Designing a nanobody against an actinomycete NUDIX protein

The surface this nanobody covers is a patch of strands and loops on a NUDIX domain-containing protein from Actinomycetes. A cluster of leucines lies on one side, and a mix of charged and aromatic side chains on the other. Every structure here, and every gain, loss or tie, is a computational estimate rather than a measurement.

Target sequence: MPPCAAAIIRDESGAILLQRRADSGRWSLPGGKMHIGETIADCLRREVLEETGLHVEPTTIAGIYTDPDHRLAYDDGEVRQEFTVVFHTRTTGGHLRLSHESTELEYIPLENLHTYDIHPTVHLRIHHATHNATPHIG

Starting nanobody, numbered sequentially along the chain: EVQLQASGGGLVQPGGSLRLSCAASGISLSDYTMSWYRQAPGKQREVVATINRLGRPLYQDSVEGRFTISRDMAKNTVYLQMNSLKPEDTAVYFCNARYAFNSRIEYWGQGTQVTVSS

Folding the sequences together gives this model.
């Protein structure tokens, strides 16, 4: 069960960067699976750069999400449980560009999130990141 | 009925330019993200450029600086200006419209062939 990292990236107005997934057409936070040989912070930096073109640094943890009810069965019978660390970030450089994994990138104001096709788990994580004083512990 | 009519493909030498057009009917560009995709033989279709409902363009890394997506709201038409064309740009190019607020609402135009050869 590889850990995953996901990023809360804000512009100056507080709008949050989301990407539209090529595979589902739904909007999600930039992020992905940690590789052998990297830290979770390395994973965050690599995935955000690959998917968005931005250089970011993690600043604090927004939440940790391990959903025991989220079981994925693969063709060989493998079952996967989610382990995701969501980070607040600071953008340090780069510029937005498309990737093979995402077809759109947009900073979305919080008040407009409900008008986008965003997976309920992503909605929840953004809500926690913007309303909780301390990291969510799932 | 939603229709996306793509045109402007052709044969061009390396370093040349082409301008693709995608005339839309049945939708308002202000509600859709418009995209150009391309598919080379034996490869999967890939996004090349997008222009969101507010007019903000984004590009795949391999075409940034060479291709420009734009739109004319009065003509309800999206363009792809392709400059400094390379043999690697050879593909069928497709126009796509995706509704900003529901990912299941999506339309495709017919492809237009772009061939870059010496």
């Amino acid at each position: 069960m590889p850990p995953c990292a996901a990023a809360i990236i804000r512009d100056e107005s507080g709008a949050i960067l989301l990407q539209r997934r090529a595979d589902s057409g739904r909007w999600s936070l930039p992020g992905g699976k940690m590789h052998i040989g990297e830290t979770i912070a390395d994973c965050l930096r690599r995935e955000v750069l690959e998917e968005t073109g931005l250089h970011v640094e993690p600043t604090t943890i927004a939440g940790i999400y391990t959903d025991p009810d989220h079981r994925l069965a693969y063709d060989d019978g493998e079952v996967r449980q989610e382990f995701t660390v969501v980070f607040h970030t600071r953008t340090t450089g780069g510029h937005l560009r498309l990737s093979h994994e995402s077809t759109e990138l947009e900073y979305i104001p919080l008040e407009n999130l409900h008008t986008y096709d965003i997976h309920p788990t992503v909605h929840l994580r953004i809500h926690h990141a913007t309303h909780n004083a301390t990291p969510h512990i799932g | 009925e939603v229709q996306l009519q793509a045109s402007g493909g052709g044969l061009v030498q390396p370093g040349g330019s082409l301008r693709l057009s995608c005339a839309a009917s049945g939708i308002s560009l202000s509600d859709y993200t418009m995209s150009w995709y391309r598919q080379a033989p034996g490869k999967q279709r890939e996004v090349v450029a997008t222009i969101n409902r507010l007019g903000r363009p984004l590009y795949q890394d391999s075409v940034e600086g060479r291709f420009t997506i734009s739109r004319d709201m009065a003509k309800n038409t999206v363009y792809l200006q392709m400059n400094s064309l390379k043999p690697e740009d050879t593909a069928v190019y497709f126009c796509n419209a995706r509704y900003a607020f529901n990912s299941r609402i999506e339309y495709w135009g017919q492809g237009t062939q772009v061939t870059v050869s010496s």

At the outset, the binder's CDR2 lies against target Leu96, Leu98 and Leu105, while CDR3 reaches target Arg20, Gly25 and Asp117. Each design is made from the best so far, the parent sequence.

For predicted binding, Y59V is detrimental. Binder Tyr59, in CDR2, makes a main-chain hydrogen bond with target Leu98, and valine keeps it. Nearby, binder Val47 loses its packing against that leucine, while binder Thr50 picks up contacts with it and with target Thr103. This rearrangement does not clearly explain the loss.

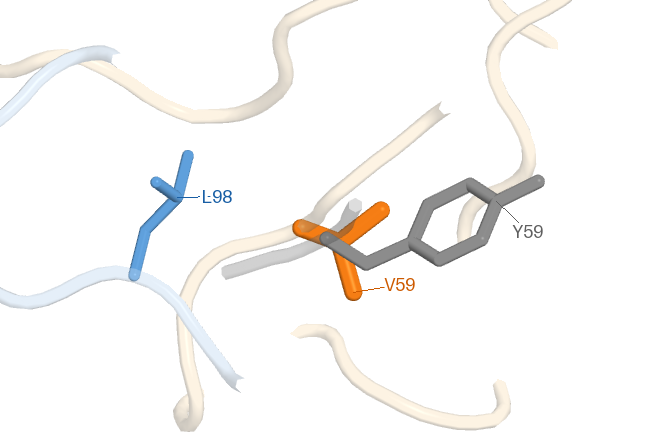
Y59V beside target Leu98, with the old side chain gray, the new one orange and the target blue. Each close-up shows one of several predicted models, with close polar atoms joined by dashes; the text counts only contacts that most of the models share.

Modelled binding after L58M moves downward. Binder Leu58, also in CDR2, nestles among target Leu96, Leu98 and Leu105, and methionine reaches the same residues. Since both are hydrophobic, the difference may lie in leucine's compact, branched shape.

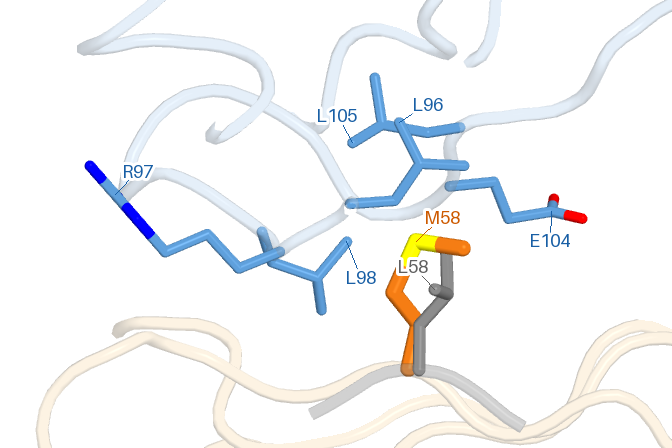
L58M among target Leu96, Leu98 and Leu105.

With L58D, the complex is expected to form far less readily. The design cannot be placed reliably on the target. A carboxylate would probably pay heavily to shed its water and enter the hydrophobic cluster that leucine occupies.

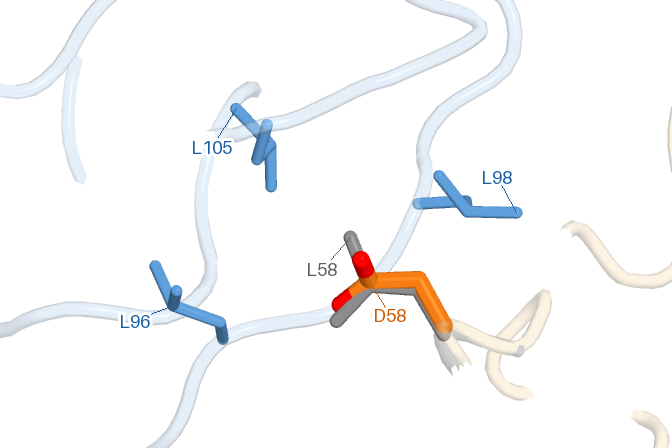
L58D laid onto the parent's pose, with target Leu96, Leu98 and Leu105.

As for Y99W, the nanobody is predicted to bind about as well as before. Binder Tyr99, in CDR3, hydrogen-bonds through its backbone to target Arg20. Tryptophan has no persistent contact, but binder Asn102 gains a main-chain bond with target Thr115, perhaps in compensation. The substitution is not kept.

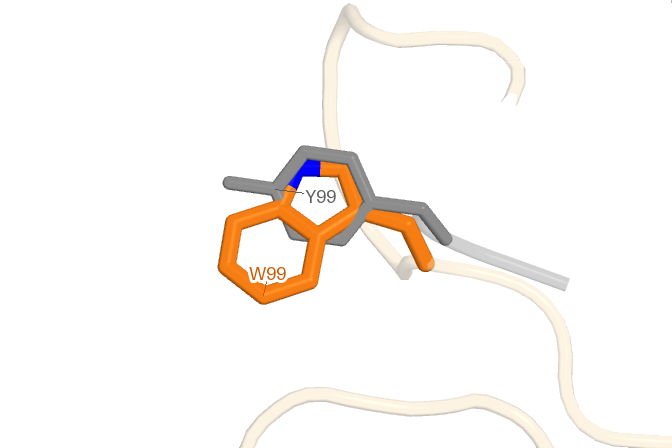
Y99W, with no target residue near enough to draw.

The combination of N52R, R56F and A100F is strongly detrimental to computed binding. In the parent, binder Asn52 grazes target Glu106, Arg56 bonds to the backbone of target Leu105, and Ala100 brushes target Arg20, Thr115 and Tyr116. No dependable pose emerges for the new design. Added bulk or the loss of arginine's hydrogen bond could be responsible, but the effects cannot be separated.

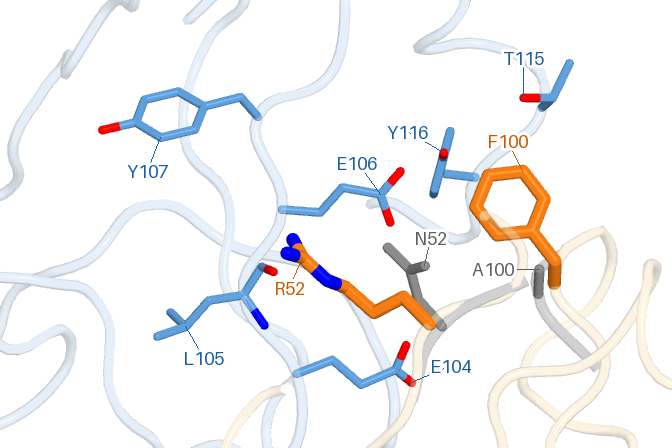
A100F and N52R laid onto the parent's pose, near target Glu106, Thr115 and Tyr116.

After R98A, predicted binding drops sharply. Binder Arg98, in CDR3, rests against target Arg20, so one might expect its removal to relieve repulsion, yet the alanine design has no well-defined placement. Arginines can stack despite their charge, and the long side chain may supply packing or support the loop.

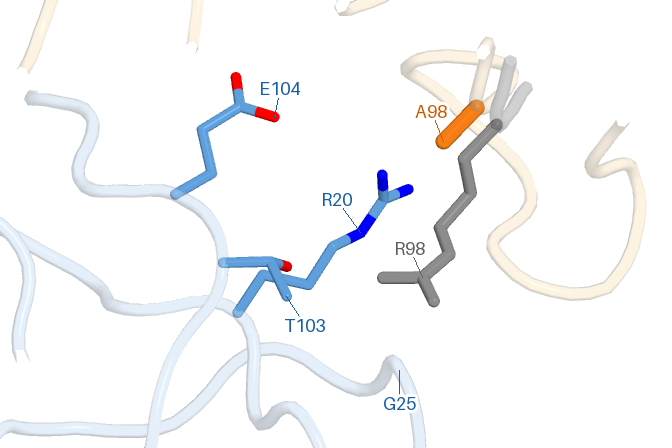
R98A with target Arg20, Gly25, Thr103 and Glu104.

If the binder takes D31L, R53Y and A100V, the complex is predicted to form much less readily. Binder Asp31, in CDR1, has no lasting target contact, while Arg53 and Ala100 only skim the surface around target Tyr116. Such light contacts do not explain why the design lacks a reliable pose, and no single substitution can be blamed.

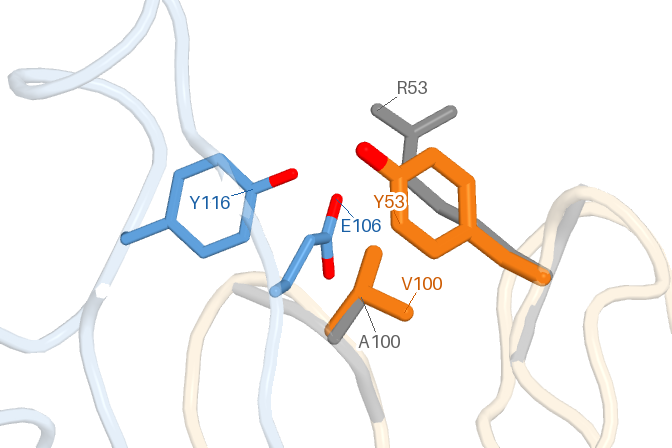
A100V and R53Y laid onto the parent's pose, near target Glu106 and Tyr116.

With L58F, the nanobody ends up binding worse in the model. Leucine's packing against the target's leucine cluster gives way to an uncertain placement. Phenylalanine is hydrophobic but larger and flat, which again suggests that shape matters here.

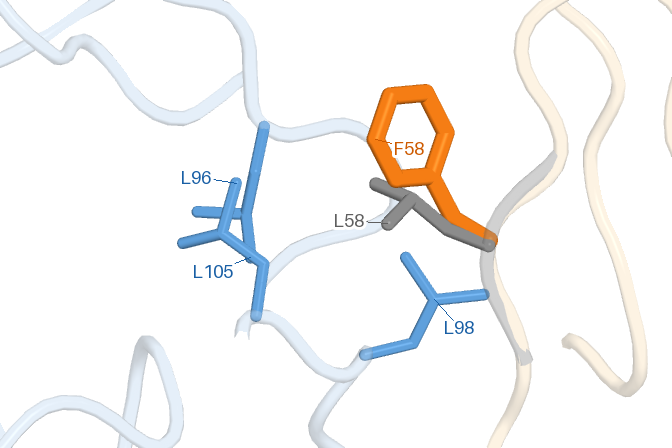
L58F laid onto the parent's pose, among target Leu96, Leu98 and Leu105.

Together, R56Y, A100M and S103Q are detrimental to predicted binding. They replace the arginine that bonds to target Leu105, enlarge a lightly contacting alanine, and lengthen binder Ser103, which sits against target Gly25 and hydrogen-bonds to target Asp117. Glutamine may be too long for that space, but without a trustworthy pose the cause stays open.

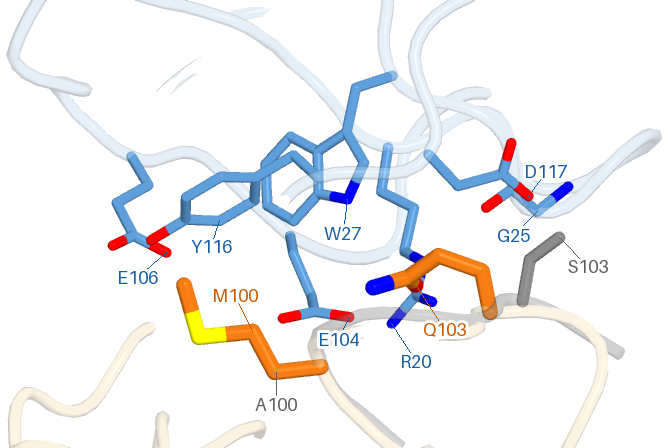
S103Q and A100M laid onto the parent's pose, near target Arg20, Gly25, Tyr116 and Asp117.

Computed binding after R56F, L58Y and F101W falls steeply. The parent uses these positions to bond to target Leu105, fill the leucine cluster and graze target Thr115, respectively, and the new design finds no convincing placement. Given the other results at position 58, tyrosine is a plausible but unproven culprit.

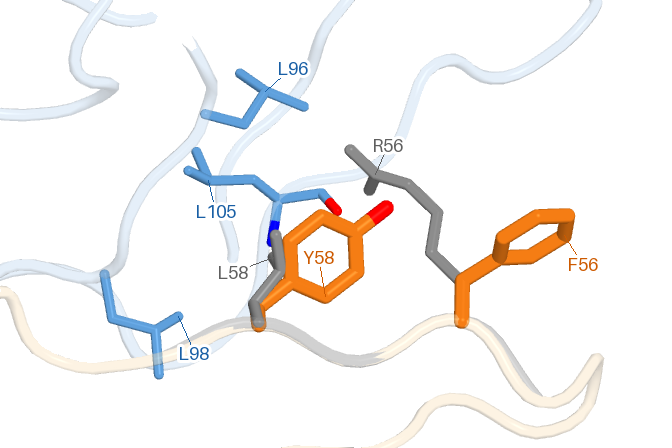
L58Y and R56F laid onto the parent's pose, with target Leu96, Leu98 and Leu105.

With N102H, the complex is expected to form more readily. Binder Asn102 only brushes target Arg20, whereas histidine lies against target Thr115 and Tyr116 and makes a main-chain hydrogen bond with the threonine. Its ring probably offers a broader packing surface. Binder Thr50 also meets target Leu98, and binder Arg104 meets the like-charged target Arg26. This design becomes the parent sequence.

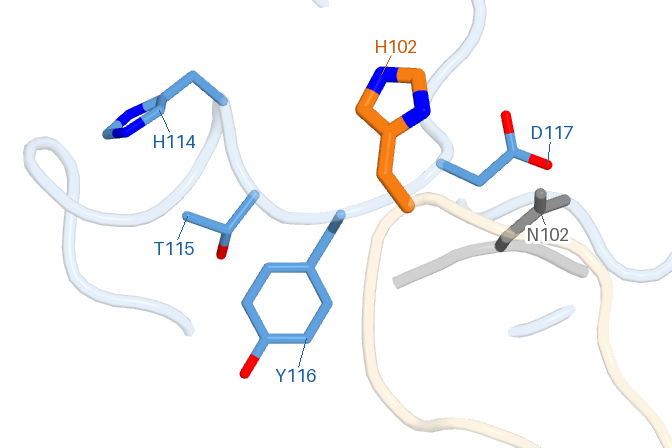
N102H with target His114, Thr115, Tyr116 and Asp117.

As for H102D, the nanobody is predicted to bind worse. Histidine's packing and backbone bond disappear, and the new carboxylate sits near target Asp117, where repulsion is likely. Binder Arg104 loses its salt bridge to that aspartate, and the hydrogen bonds that binder Ser103 gains there apparently do not compensate.

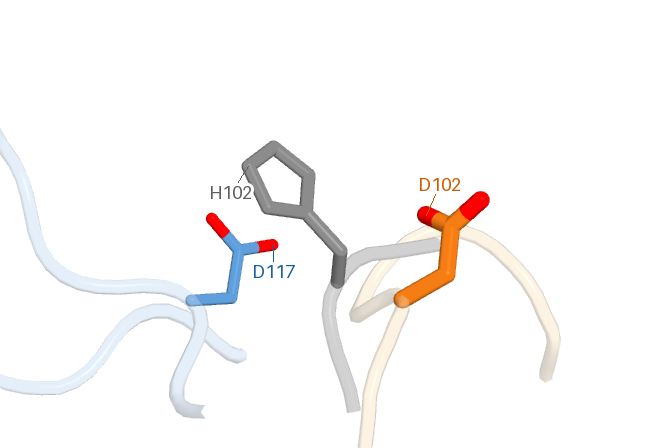
H102D near target Asp117, with the parent laid onto the new pose.

For modelled binding, R56K is neutral. In this parent, binder Arg56 only grazes target Glu106, and lysine holds no steady contact, so there seems little to lose. The parent sequence stands.

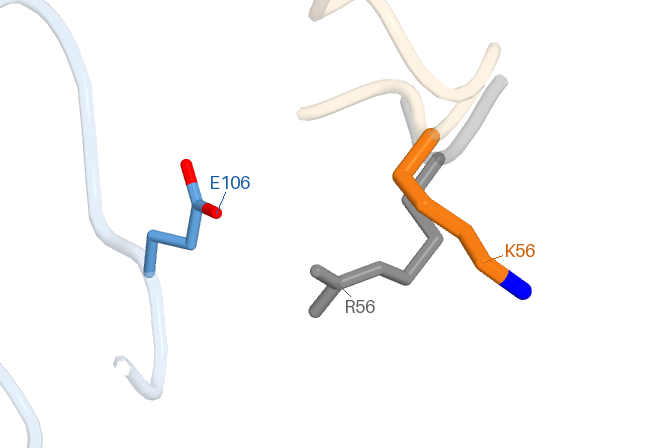
R56K near target Glu106.

After R56F, Y99H and F101T, predicted binding moves neither up nor down. Binder Phe56 loses arginine's faint contact, His99 keeps the backbone bond to target Arg20, and Thr101 extends its predecessor's packing on target Thr115 to Tyr116. New hydrogen bonds from binder Arg53 to target Tyr116 and binder Ser103 to target Asp117 may offset binder His102 letting go of Thr115. None of these substitutions is carried forward.

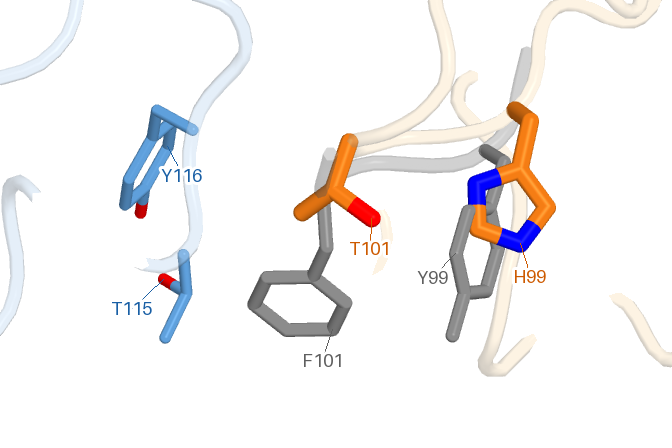
F101T and Y99H with target Thr115 and Tyr116.

If the binder takes R53H, A100V and F101Y, the complex is predicted to form more readily. Position 53 trades a glancing contact with target Tyr116 for one with target Glu106. Binder Val100 and Tyr101 merely brush target Thr115, against which Phe101 packs in the parent, and binder His102 loses its bond and packing there. The contacts do not account for the gain. All three substitutions enter the parent sequence, including A100V, which fares badly in different company.

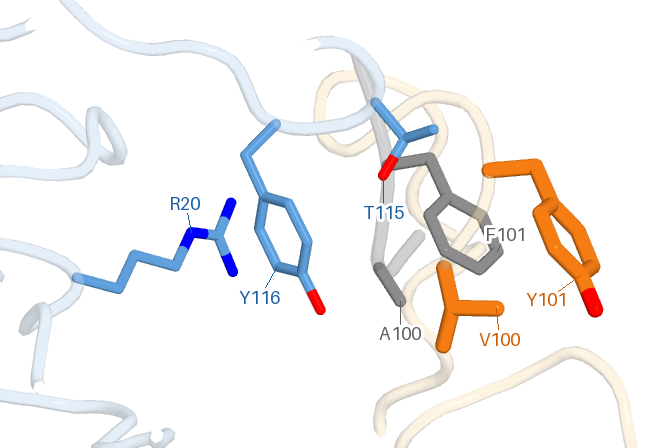
F101Y and A100V with target Arg20, Thr115 and Tyr116.

With the reversion H102N, the nanobody ends up binding better in the model. Both residues now only skim target Thr115, so histidine's earlier advantage appears to depend on its neighbours. The new contacts are in CDR2: binder Asn52 hydrogen-bonds to target Glu106, while binder Arg56 forms a salt bridge with that glutamate and bonds to the backbone of target Leu105. The nanobody may be seating itself a little differently. This becomes the parent sequence.

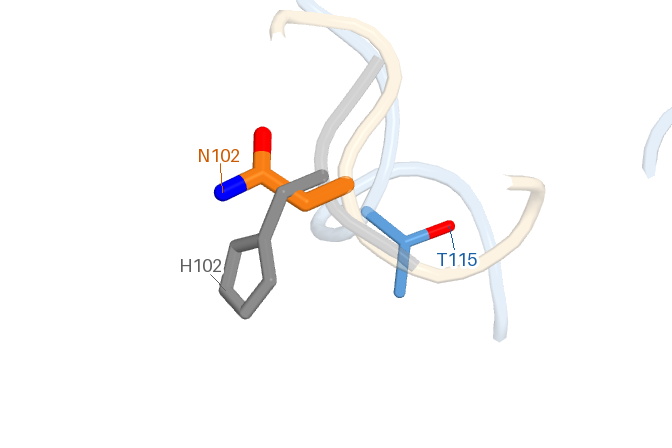
H102N near target Thr115.

For predicted binding, Y101F is neutral. Either ring makes only marginal contact with target Thr115, suggesting that the hydroxyl adds little. Tyrosine stays.

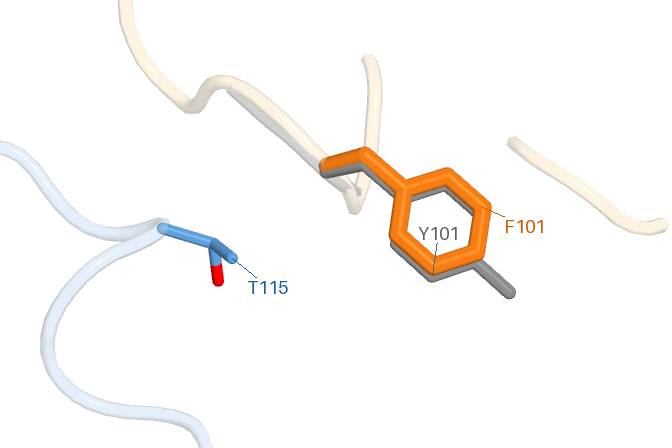
Y101F near target Thr115.

The best design overall carries R53H, A100V and F101Y, with Asn102 restored. It has a confident modelled interface and is predicted to bind far better than the start.

Final sequence: EVQLQASGGGLVQPGGSLRLSCAASGISLSDYTMSWYRQAPGKQREVVATINHLGRPLYQDSVEGRFTISRDMAKNTVYLQMNSLKPEDTAVYFCNARYVYNSRIEYWGQGTQVTVSS

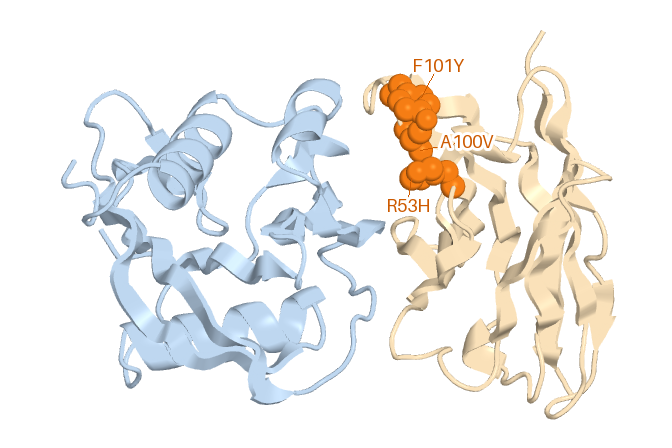
The final complex, with the target pale blue, the binder pale orange, and R53H, A100V and F101Y as orange spheres.

On the hydrophobic side of this target, the predictions favor leucine at binder position 58, next to the main-chain bond from Tyr59 to target Leu98. Binder Val47 and Thr50 add packing on that same leucine, while framework Asp61 and Glu64 engage target Arg97 and His95.

On the polar side, they favor complementary charges and hydrogen bonds. Binder Arg98 packs against target Arg20 and Trp27 and pairs with target Glu104. Binder Ser103 and Arg104 hold the target stretch from Thr115 to Asp117, and the binder's own Glu106 pairs with target Arg20. Binder Asn52 and Arg56 engage target Glu106, although position 56 tolerates change when its contact is faint. At the rim, binder His53 and Val100 are favored together, either tyrosine or phenylalanine serves at 101, and the choice between asparagine and histidine at 102 depends on the surrounding sequence.

The predictions argue against replacing binder Leu58, even with methionine or phenylalanine, against shrinking Tyr59 to valine or Arg98 to alanine, and against an acid at 102 beside target Asp117.